# Swap by swap: an antibody against a sigma-70 region 4 protein

The target is a Desulfosporosinus protein containing an RNA polymerase sigma-70 region 4 domain. Its site is mostly helical, with a few loop residues, and mixes hydrophobic and charged side chains.

Target sequence: MYDNNKIINAMEKCLNNSERTIFKARHGIESVPMTLEQLCSHFNISRDVLKSIESKVLRYLEQEEN

Starting antibody Fv: VH: QVQLVQSGAEVKKPGSSVKVSCKASGGIFRRFDISWVRQAPGQGLEWMGWIDIVFGRINYAQKFQGRVIITADESSNTAYMELNSLKSEDTAVYYCAKLQDFTPYDIDDDLDGLIDIWGQGTMVTVSS VL: DIVLTQTPLSLPVSLGDQASISCRSSQSLLSSDGNSLLHWYLQKPGQSPKLLIYKASNRASGVPDRFSGSGSGTDFTLKISRVEAEDLGVYFCSQSLDYPISTFGAGTKLELK

A model of the two together, with the target as the first chain:
């Protein structure tokens, strides 16, 4: 479990603006979190696109641990 | 193979609390999503809440909001559900369940949000 | 909230019978990715539920081919072509469209006449 400050730093470092908007909405950063279906419908993206965005953040966090 | 092993049965008095543990073996615990589901005797299944261990996100069912606390301890690969202010209607078998991994480590989406592994259940009896 | 309604609630059978169980959803379970996010579980007496069918029609690993799922959107069916003794228990439908929330049908008890 990563602390919130590390997660916010990771998204700022490894995501572009549109990806950050999606990530924030998914995780309730500065907003109420969206459900998976709400997020896909609202941003007109697939579940796979969301998985790709979250993978970028997770890989960044794992590299920072080492 | 992932397995979930829960703590033993408990007998509790009304007004007390219970904390059920759910120890995972196999897989990478940090990547797990864990839901808690209960079943009163002779009744159906009731979702209580969920935790995304990687990001520490938690959702509680509205019915249990304010009475349930879900946590995880990565050092012991154990998730916990605590239910406070117990009433006789809380008598049930409590299950922890691992959802199909939605996290980015598993890109196969055939099983999105699906519960695929259940613990053996923990009977909690609340009686005066 | 998504409500799942199972029928029948009790299904008495003889071994070798075909069995059919219905699950209806109060709203469509079709995801934006084109999948019907309706799943079937079997709970045998004294056991935890076990996954049987996922995404309406896909058999989980190790599930015999006498089990089949069909349906899309709001109406779903689980069929057992020839009931065996090991198939007795309670069948639940479940939805994952509202992930992380899971909703369950009330269950259908498959039992001997």
């Amino acid at each position: 479990m990563y602390d919130n400050n590390k997660i916010i730093n990771a998204m700022e470092k490894c995501l572009n603006n549109s990806e950050r908007t999606i990530f924030k909405a998914r995780h309730g950063i500065e907003s109420v979190p969206m459900t998976l279906e709400q997020l896909c419908s609202h941003f007109n993206i697939s579940r796979d696109v969301l998985k790709s965005i979250e993978s970028k953040v997770l890989r960044y966090l794992e590299q920072e641990e080492n | 193979q992932v397995q979930l092993v829960q703590s033993g049965a408990e007998v509790k008095k009304p007004g007390s609390s219970v904390k059920v543990s759910c120890k995972a073996s196999g897989g990478i615990f940090r990547r797990f999503d864990i839901s808690w589901v209960r079943q009163a005797p002779g009744q159906g299944l009731e979702w209580m809440g969920w935790i995304d261990i990687v990001f520490g996100r938690i959702n509680y069912a509205q019915k249990f909001q304010g009475r349930v606390i879900i946590t995880a301890d990565e050092s012991s690969n154990t998730a916990y559900m605590e239910l406070n202010s117990l009433k006789s209607e809380d008598t049930a078998v409590y299950y922890c369940a691992k959802l199909q991994d939605f996290t980015p480590y598993d890109i196969d989406d055939d099983l999105d949000g699906l519960i695929d592994i259940w613990g053996q259940g923990t009977m909690v009896t609340v009686s005066s | 909230d998504i409500v799942l309604t199972q029928t029948p609630l009790s299904l008495p059978v003889s071994l070798g019978d075909q069995a059919s169980i219905s699950c209806r959803s109060s709203q469509s379970l079709l995801s934006s990715d084109g999948n019907s996010l309706l799943h079937w579980y079997l709970q045998k007496p004294g056991q935890s539920p076990k996954l049987l069918i996922y995404k309406a029609s896909n058999r989980a690993s190790g599930v015999p081919d006498r089990f089949s799922g069909s349906g899309s959107g709001t109406d779903f069916t689980l069929k057992i072509s020839r009931v065996e003794a090991e198939d007795l228990g309670v069948y639940f439908c479940s939805q994952s469209l509202d992930y992380p929330i899971s909703t369950f049908g009330a269950g259908t008890k498959l039992e001997l006449k």

Every structure and every effect on binding here is a computational judgement about a modelled interface, with nothing measured. Antibody residues are marked heavy-chain or light-chain and numbered sequentially along each chain. Each variant is made from, and compared with, the best design so far, called the parent.

## 1. Heavy-chain I51→R/G56→L

If I51→R/G56→L were adopted, would it be worth keeping for binding?

Prediction: No, predicted binding declines sharply. Both original CDR-H2 residues only graze target M1, and the variant cannot be placed reliably on the target. Such faint contacts do not explain the loss; a new charge or the loss of a flexible glycine may distort the loop.

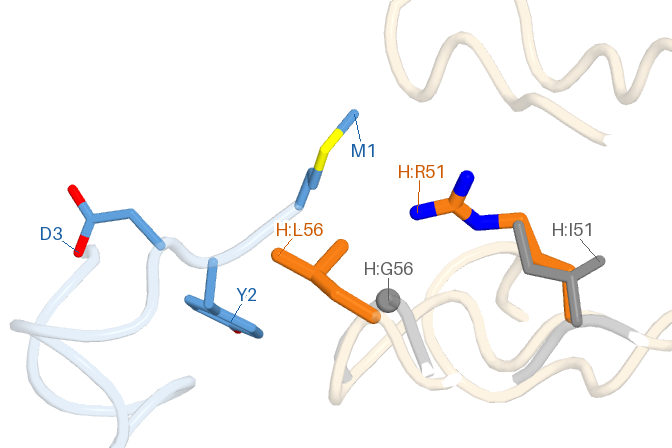
Heavy-chain I51→R/G56→L near target M1, Y2 and D3, with old side chains gray, new ones orange and target residues blue. These views use one predicted model apiece and draw its polar contacts as dashes; a bond that most other predictions lack is treated as absent in the text.

## 2. Light-chain D33→Q

Is the D33→Q variant expected to keep, gain or lose binding?

Prediction: It is likely to lose binding. In the parent, this CDR-L1 aspartate rests against target R47 and hydrogen-bonds to its backbone. The longer, neutral glutamine may fit that spot less well, though the variant's placement is too uncertain to tell.

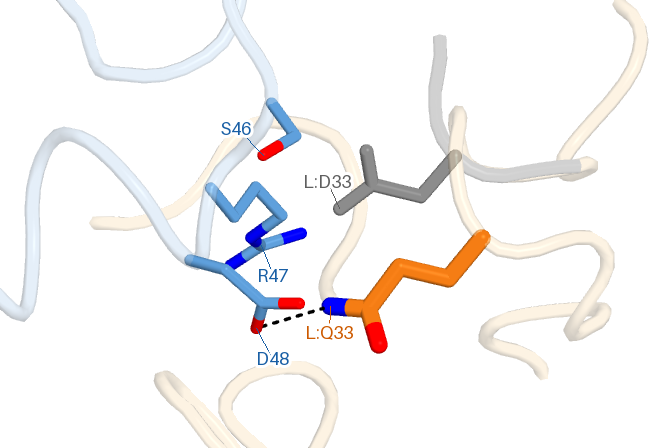
Light-chain D33→Q beside target S46, R47 and D48.

## 3. Heavy-chain F55→Q

True or false: does F55→Q strengthen binding?

Prediction: False; modelled binding gets much weaker. The CDR-H2 phenylalanine nestles among target I7, F23, H27 and V57, a largely hydrophobic patch. With glutamine, no dependable binding arrangement emerges, probably because a polar amide replaces the ring's nonpolar surface poorly.

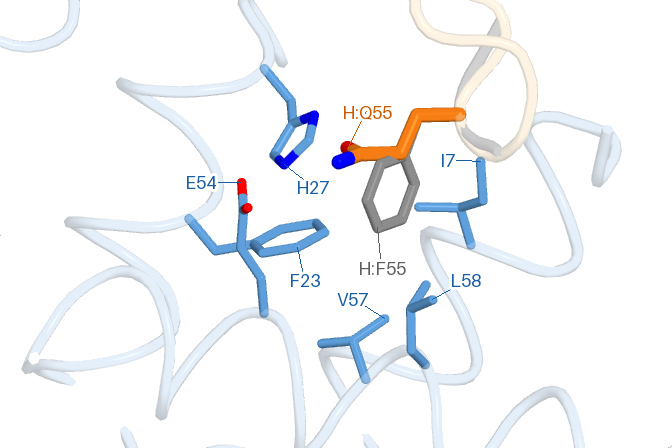
Heavy-chain F55→Q, laid onto the parent's pose, among target I7, F23, H27 and V57.

## 4. Heavy-chain F102→Y/Y105→F

What's the binding outcome of F102→Y/Y105→F?

Prediction: No meaningful shift is expected, and the parent stays. In CDR-H3, tyrosine 102 keeps the phenylalanine's contact with target K51 and adds L36, L50 and E54. Heavy-chain position 105, previously without a steady partner, meets target L58. The wider contact brings no computed benefit.

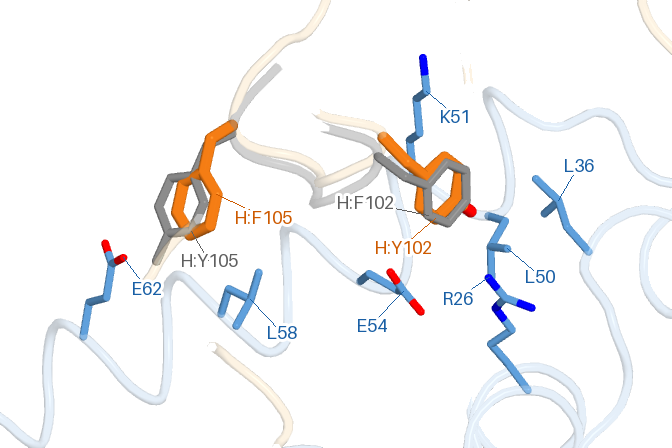
Heavy-chain F102→Y/Y105→F with target L36, L50, K51, E54 and L58.

## 5. Heavy-chain R57→T

Would R57→T be worth keeping for binding purposes?

Prediction: Yes, predicted binding improves greatly, and this becomes the parent. The CDR-H2 arginine touches target H27 but holds its positive charge near target R26. Threonine removes that likely repulsion, hydrogen-bonds to H27 and lies against both H27 and P33.

Elsewhere, heavy-chain W50 meets target R26, heavy-chain N59 hydrogen-bonds to the backbone of target P33, and light-chain D98 hydrogen-bonds to target T35. Light-chain D33 gives up its bond to target R47.

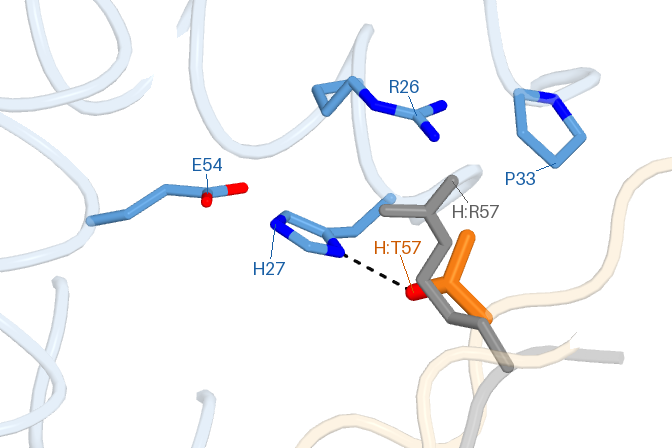
Heavy-chain R57→T with target R26, H27, P33 and E54.

## 6. Heavy-chain R31→A/F102→N

Should we expect R31→A/F102→N to keep, gain or lose binding?

Prediction: A loss is likely. Heavy-chain position 31 has no steady partner either way, while asparagine 102 drops the ring's contact with target K51. Heavy-chain D106 gains a backbone hydrogen bond to K51, but some packing against target L58, E37 and T35 disappears. Losing the ring is a plausible cause, though neither swap is isolated.

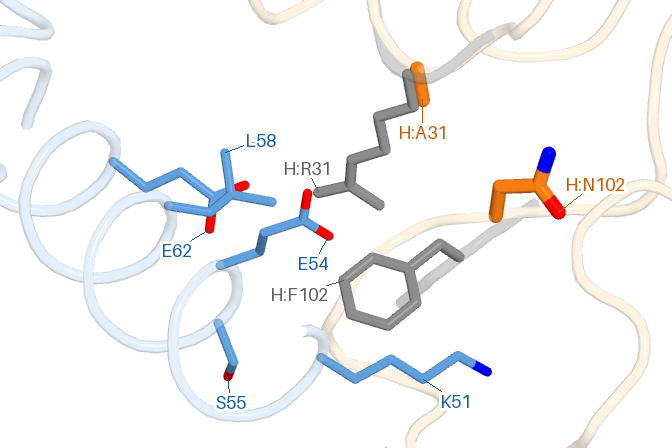
Heavy-chain R31→A/F102→N with target K51, E54, S55, L58 and E62.

## 7. Heavy-chain T103→Y

T103→Y strengthens binding: true or false?

Prediction: False; computed binding is essentially unchanged, and the swap is dropped. The CDR-H3 threonine makes no lasting contact, and the much larger tyrosine only brushes target K51, apparently too lightly to matter.

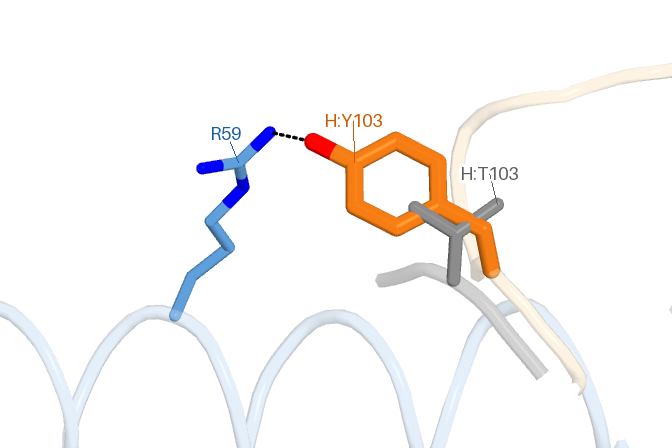
Heavy-chain T103→Y with target R59.

## 8. Heavy-chain L111→I/light-chain D98→N

What does L111→I/D98→N do to binding?

Prediction: A reduction is expected. Heavy-chain position 111 has no steady contact before or after. Light-chain D98, in CDR-L3, hydrogen-bonds to target T35 and the backbone of E37, whereas asparagine merely skims both. Heavy-chain D110 also comes near the like-charged target D48. The carboxylate is probably the better hydrogen-bond acceptor here, although the heavy-chain swap may contribute.

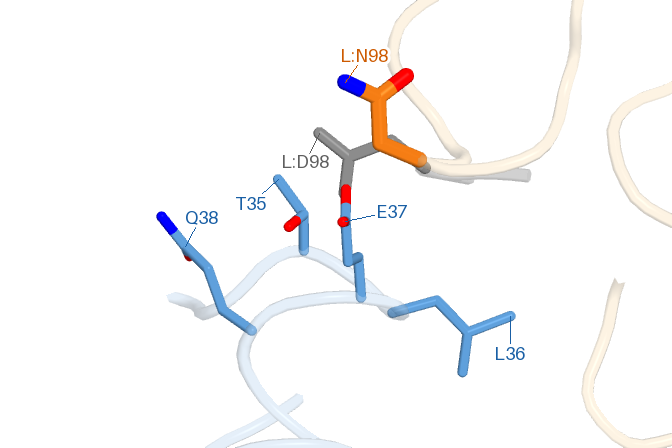
Light-chain D98→N beside target T35, L36, E37 and Q38.

## 9. Light-chain S32→V

If S32→V were adopted, would binding benefit?

Prediction: No, predicted binding falls steeply. This CDR-L1 serine sits against target S46, and valine holds no steady contact. Heavy-chain Y105 loses its packing against target E62, as does light-chain D98 against target E37, though light-chain L97 gains a backbone hydrogen bond to target R47. A branched, nonpolar side chain may suit this polar spot poorly.

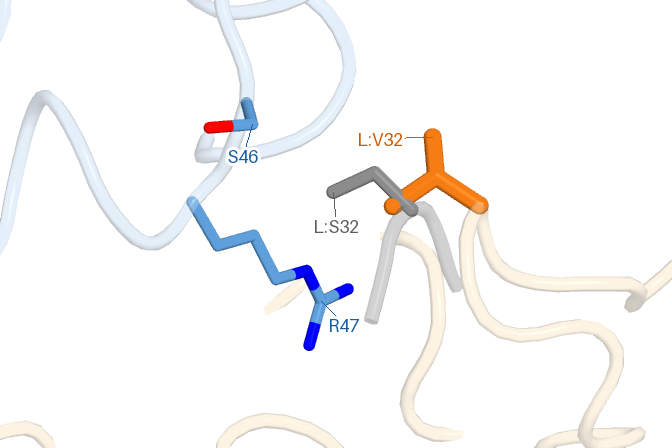
Light-chain S32→V near target S46 and R47.

## 10. Heavy-chain I107→P

Is I107→P likely to keep, gain or lose binding?

Prediction: It is likely to gain binding, and it becomes the parent. Isoleucine only grazes target K51 and proline has no steady partner, so the benefit looks indirect. Heavy-chain F102 now reaches target R47, and heavy-chain T103 meets target K51 and S55, while light-chain D98 loses its packing against target T35. Proline restricts the backbone and may settle CDR-H3 into a useful shape.

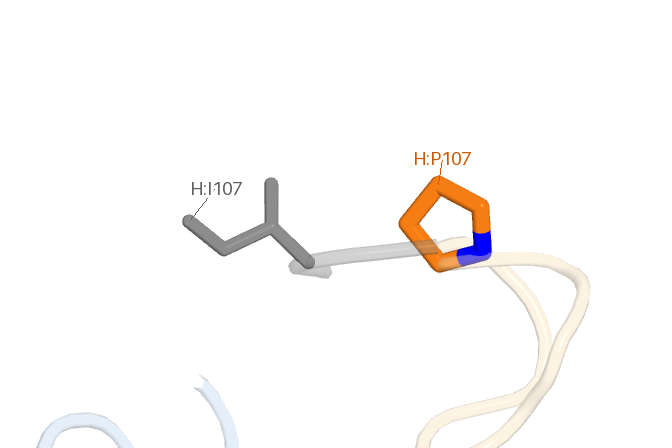
Heavy-chain I107→P, with the old binder laid onto the new pose and no target residue close enough to draw.

## 11. Heavy-chain T57→W/light-chain I101→K

True or false: does T57→W/I101→K tighten binding?

Prediction: False; modelled binding gets far weaker. The parent's threonine hydrogen-bonds to target H27 and touches P33, while its isoleucine lies against target T35. The variant has no trustworthy placement. Tryptophan may be too bulky, or lysine's charge unwelcome, but their effects cannot be separated.

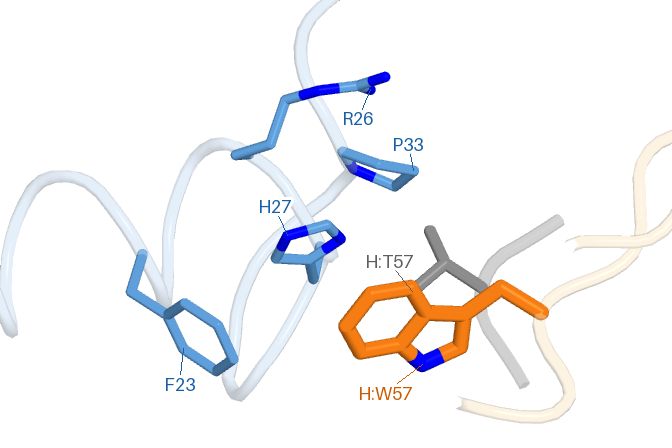
Heavy-chain T57→W with target F23, R26, H27 and P33.

## 12. Light-chain D98→E

What's the binding outcome of D98→E?

Prediction: A large reduction is expected. Glutamate, one carbon longer, loses aspartate's hydrogen bonds to target T35 and the E37 backbone, and puts its charge near E37's own. The salt bridge from heavy-chain D112 to target R47 also goes, though heavy-chain R30 gains a hydrogen bond to target Y2. In this setting, too little seems to offset the lost bonds and added repulsion.

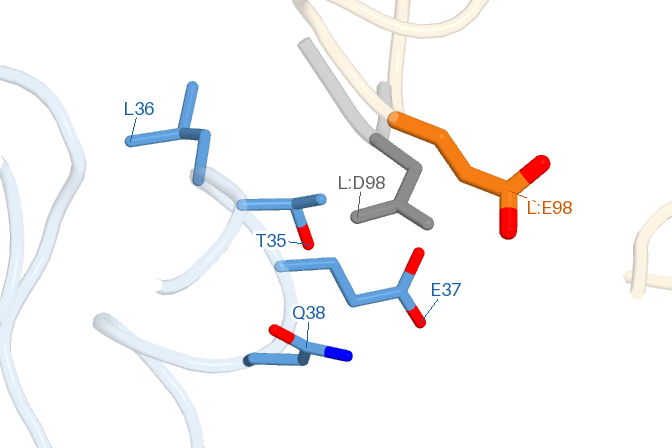
Light-chain D98→E beside target T35, L36, E37 and Q38.

## 13. Heavy-chain I58→S

Would I58→S be worth adopting for the sake of binding?

Prediction: No, computed binding declines. Either residue only brushes target P33, so direct contacts do not explain it. Heavy-chain T103 loses contact with target K51, although heavy-chain R30 bonds to target Y2 and light-chain D33 moves clear of the like-charged target D48. The isoleucine may help support CDR-H2.

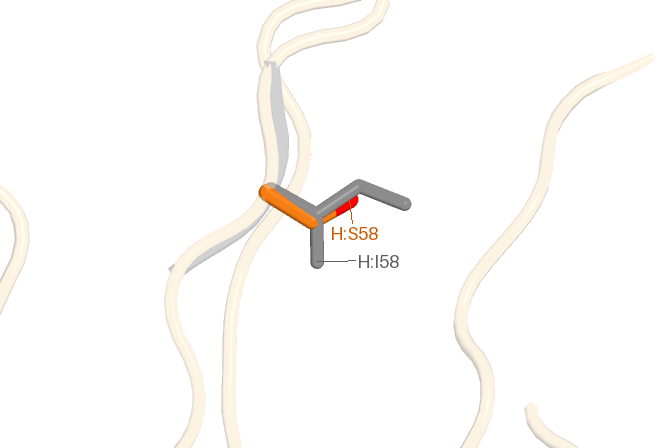
Heavy-chain I58→S, with no target residue near enough to draw.

## 14. Light-chain D98→K

Is the D98→K variant expected to keep, gain or lose binding?

Prediction: It is likely to lose a great deal. Lysine forms a salt bridge with target E37 but forfeits the hydrogen bonds to T35 and the E37 backbone. Heavy-chain F55 also parts from target L58, and heavy-chain T103 from target K51 and S55. Pairing opposite charges apparently cannot repay those losses.

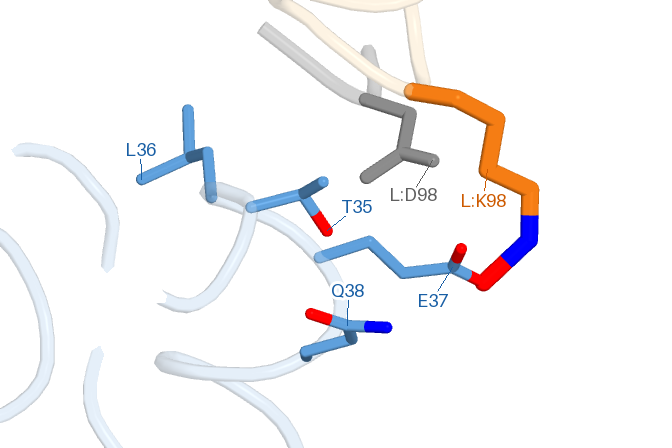
Light-chain D98→K beside target T35, L36, E37 and Q38.

## 15. Light-chain P100→D

P100→D strengthens binding: true or false?

Prediction: False; predicted binding barely changes, and the parent stays. Aspartate keeps the CDR-L3 proline's contact with target T35 and adds a salt bridge to R26, while CDR-H3 gains backbone hydrogen bonds to target K51. However, heavy-chain N59 loses its bonds to target R26 and P33, so gains and losses may cancel.

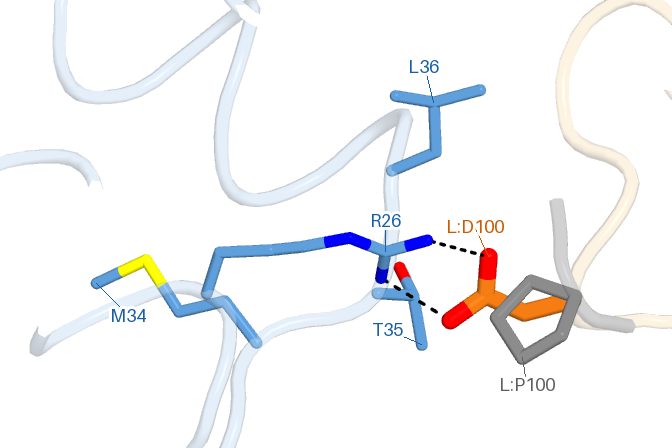
Light-chain P100→D with target R26, M34, T35 and L36.

## 16. Heavy-chain F32→L

How does binding fare with F32→L?

Prediction: No meaningful shift is expected, and the swap is not kept. Neither side chain at this CDR-H1 position steadily touches the target, and leucine preserves the hydrophobic character.

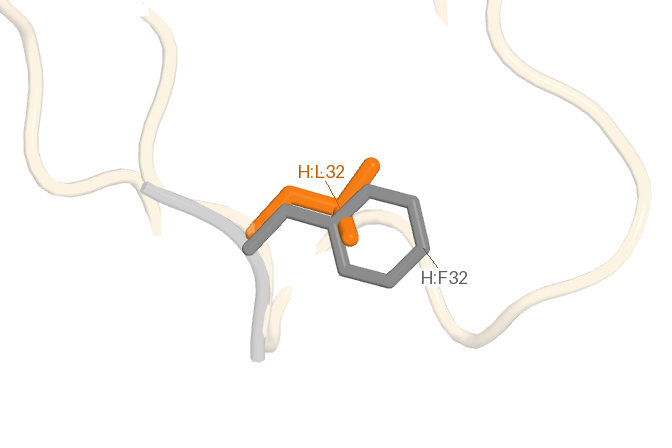
Heavy-chain F32→L, with no target residue within drawing range.

## 17. Light-chain D98→E/P100→D

If D98→E/P100→D were adopted, would it be worth keeping?

Prediction: Yes, predicted binding improves, and both swaps join the parent. Glutamate again gives up the bonds to target T35 and E37 and sits near E37's charge. The new aspartate leaves the proline's contact with T35, lies against target R26 and L36, salt-bridges R26 and hydrogen-bonds to the L36 backbone. Heavy-chain D112 gains a backbone bond to target R47, while heavy-chain N59 loses its bond to target R26.

On the same parent, D98→E alone is computed to be far worse and P100→D alone neutral, so the gain belongs to the pair. Together they may reseat CDR-L3, with the bond to target L36 replacing the old anchor.

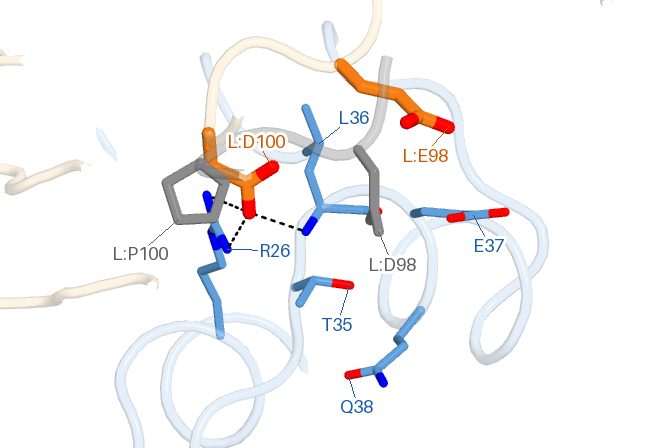
Light-chain D98→E/P100→D with target R26, T35, L36, E37 and Q38.

## 18. Heavy-chain Y105→A

Should we expect Y105→A to keep, gain or lose binding?

Prediction: It is likely to keep it, and the parent stays. The CDR-H3 tyrosine leans on target R59, while alanine has no steady partner, suggesting that this contact contributes little.

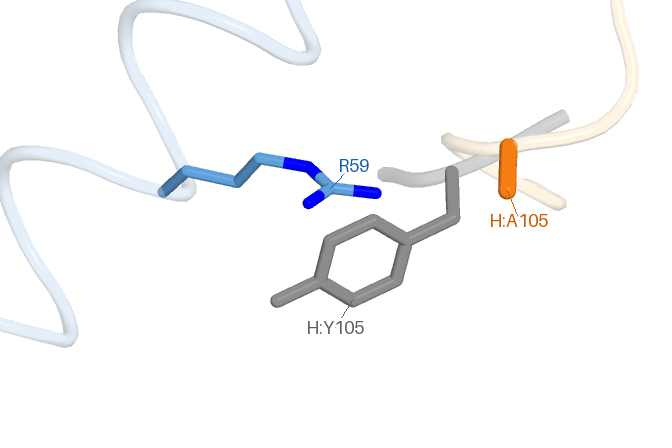
Heavy-chain Y105→A near target R59.

## What does this target want from a binder?

The best design is variant 17, which carries heavy-chain R57→T/I107→P and light-chain D98→E/P100→D. Its interface is confidently modelled, and its predicted binding is far better than the starting antibody's.

Final sequence: VH: QVQLVQSGAEVKKPGSSVKVSCKASGGIFRRFDISWVRQAPGQGLEWMGWIDIVFGTINYAQKFQGRVIITADESSNTAYMELNSLKSEDTAVYYCAKLQDFTPYDPDDDLDGLIDIWGQGTMVTVSS VL: DIVLTQTPLSLPVSLGDQASISCRSSQSLLSSDGNSLLHWYLQKPGQSPKLLIYKASNRASGVPDRFSGSGSGTDFTLKISRVEAEDLGVYFCSQSLEYDISTFGAGTKLELK

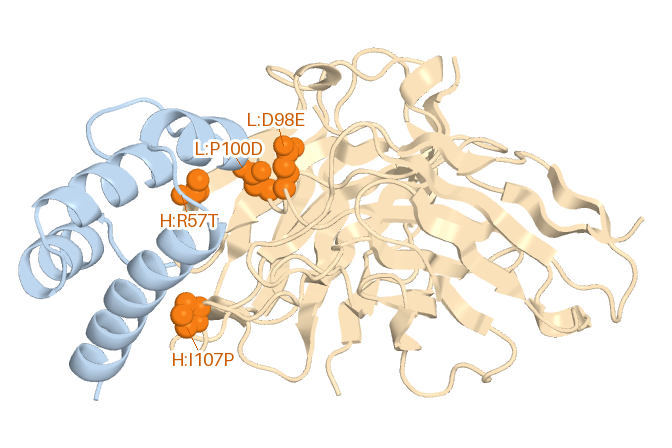
The whole final complex, with the target pale blue, the binder pale orange and side chains that differ from the start as orange spheres.

In CDR-H2, the predictions favor a hydrophobic ring at heavy-chain 55, against target I7, F23, H27 and V57, and a small, neutral hydrogen-bonding residue at heavy-chain 57, beside target H27. Heavy-chain R30, V54 and E74 hold the target's M1 and Y2 in the model, though no variant tests them. In CDR-H3, proline is favored at 107, and an aromatic residue at 102 seems useful, while the ring at 105 is dispensable.

On the light chain, the predictions favor keeping S32 and D33 near target S46 to D48. They also favor a CDR-L3 aspartate that bonds to the backbone of target L36 or E37: either light-chain D98 or, better, D100 paired with E98.

The predictions argue against a positive charge beside target R26, a polar side chain in the hydrophobic patch, serine at heavy-chain 58, and glutamate or lysine introduced alone at light-chain 98. An added contact or salt bridge does not guarantee a predicted gain, so each swap is best judged together with its neighbors.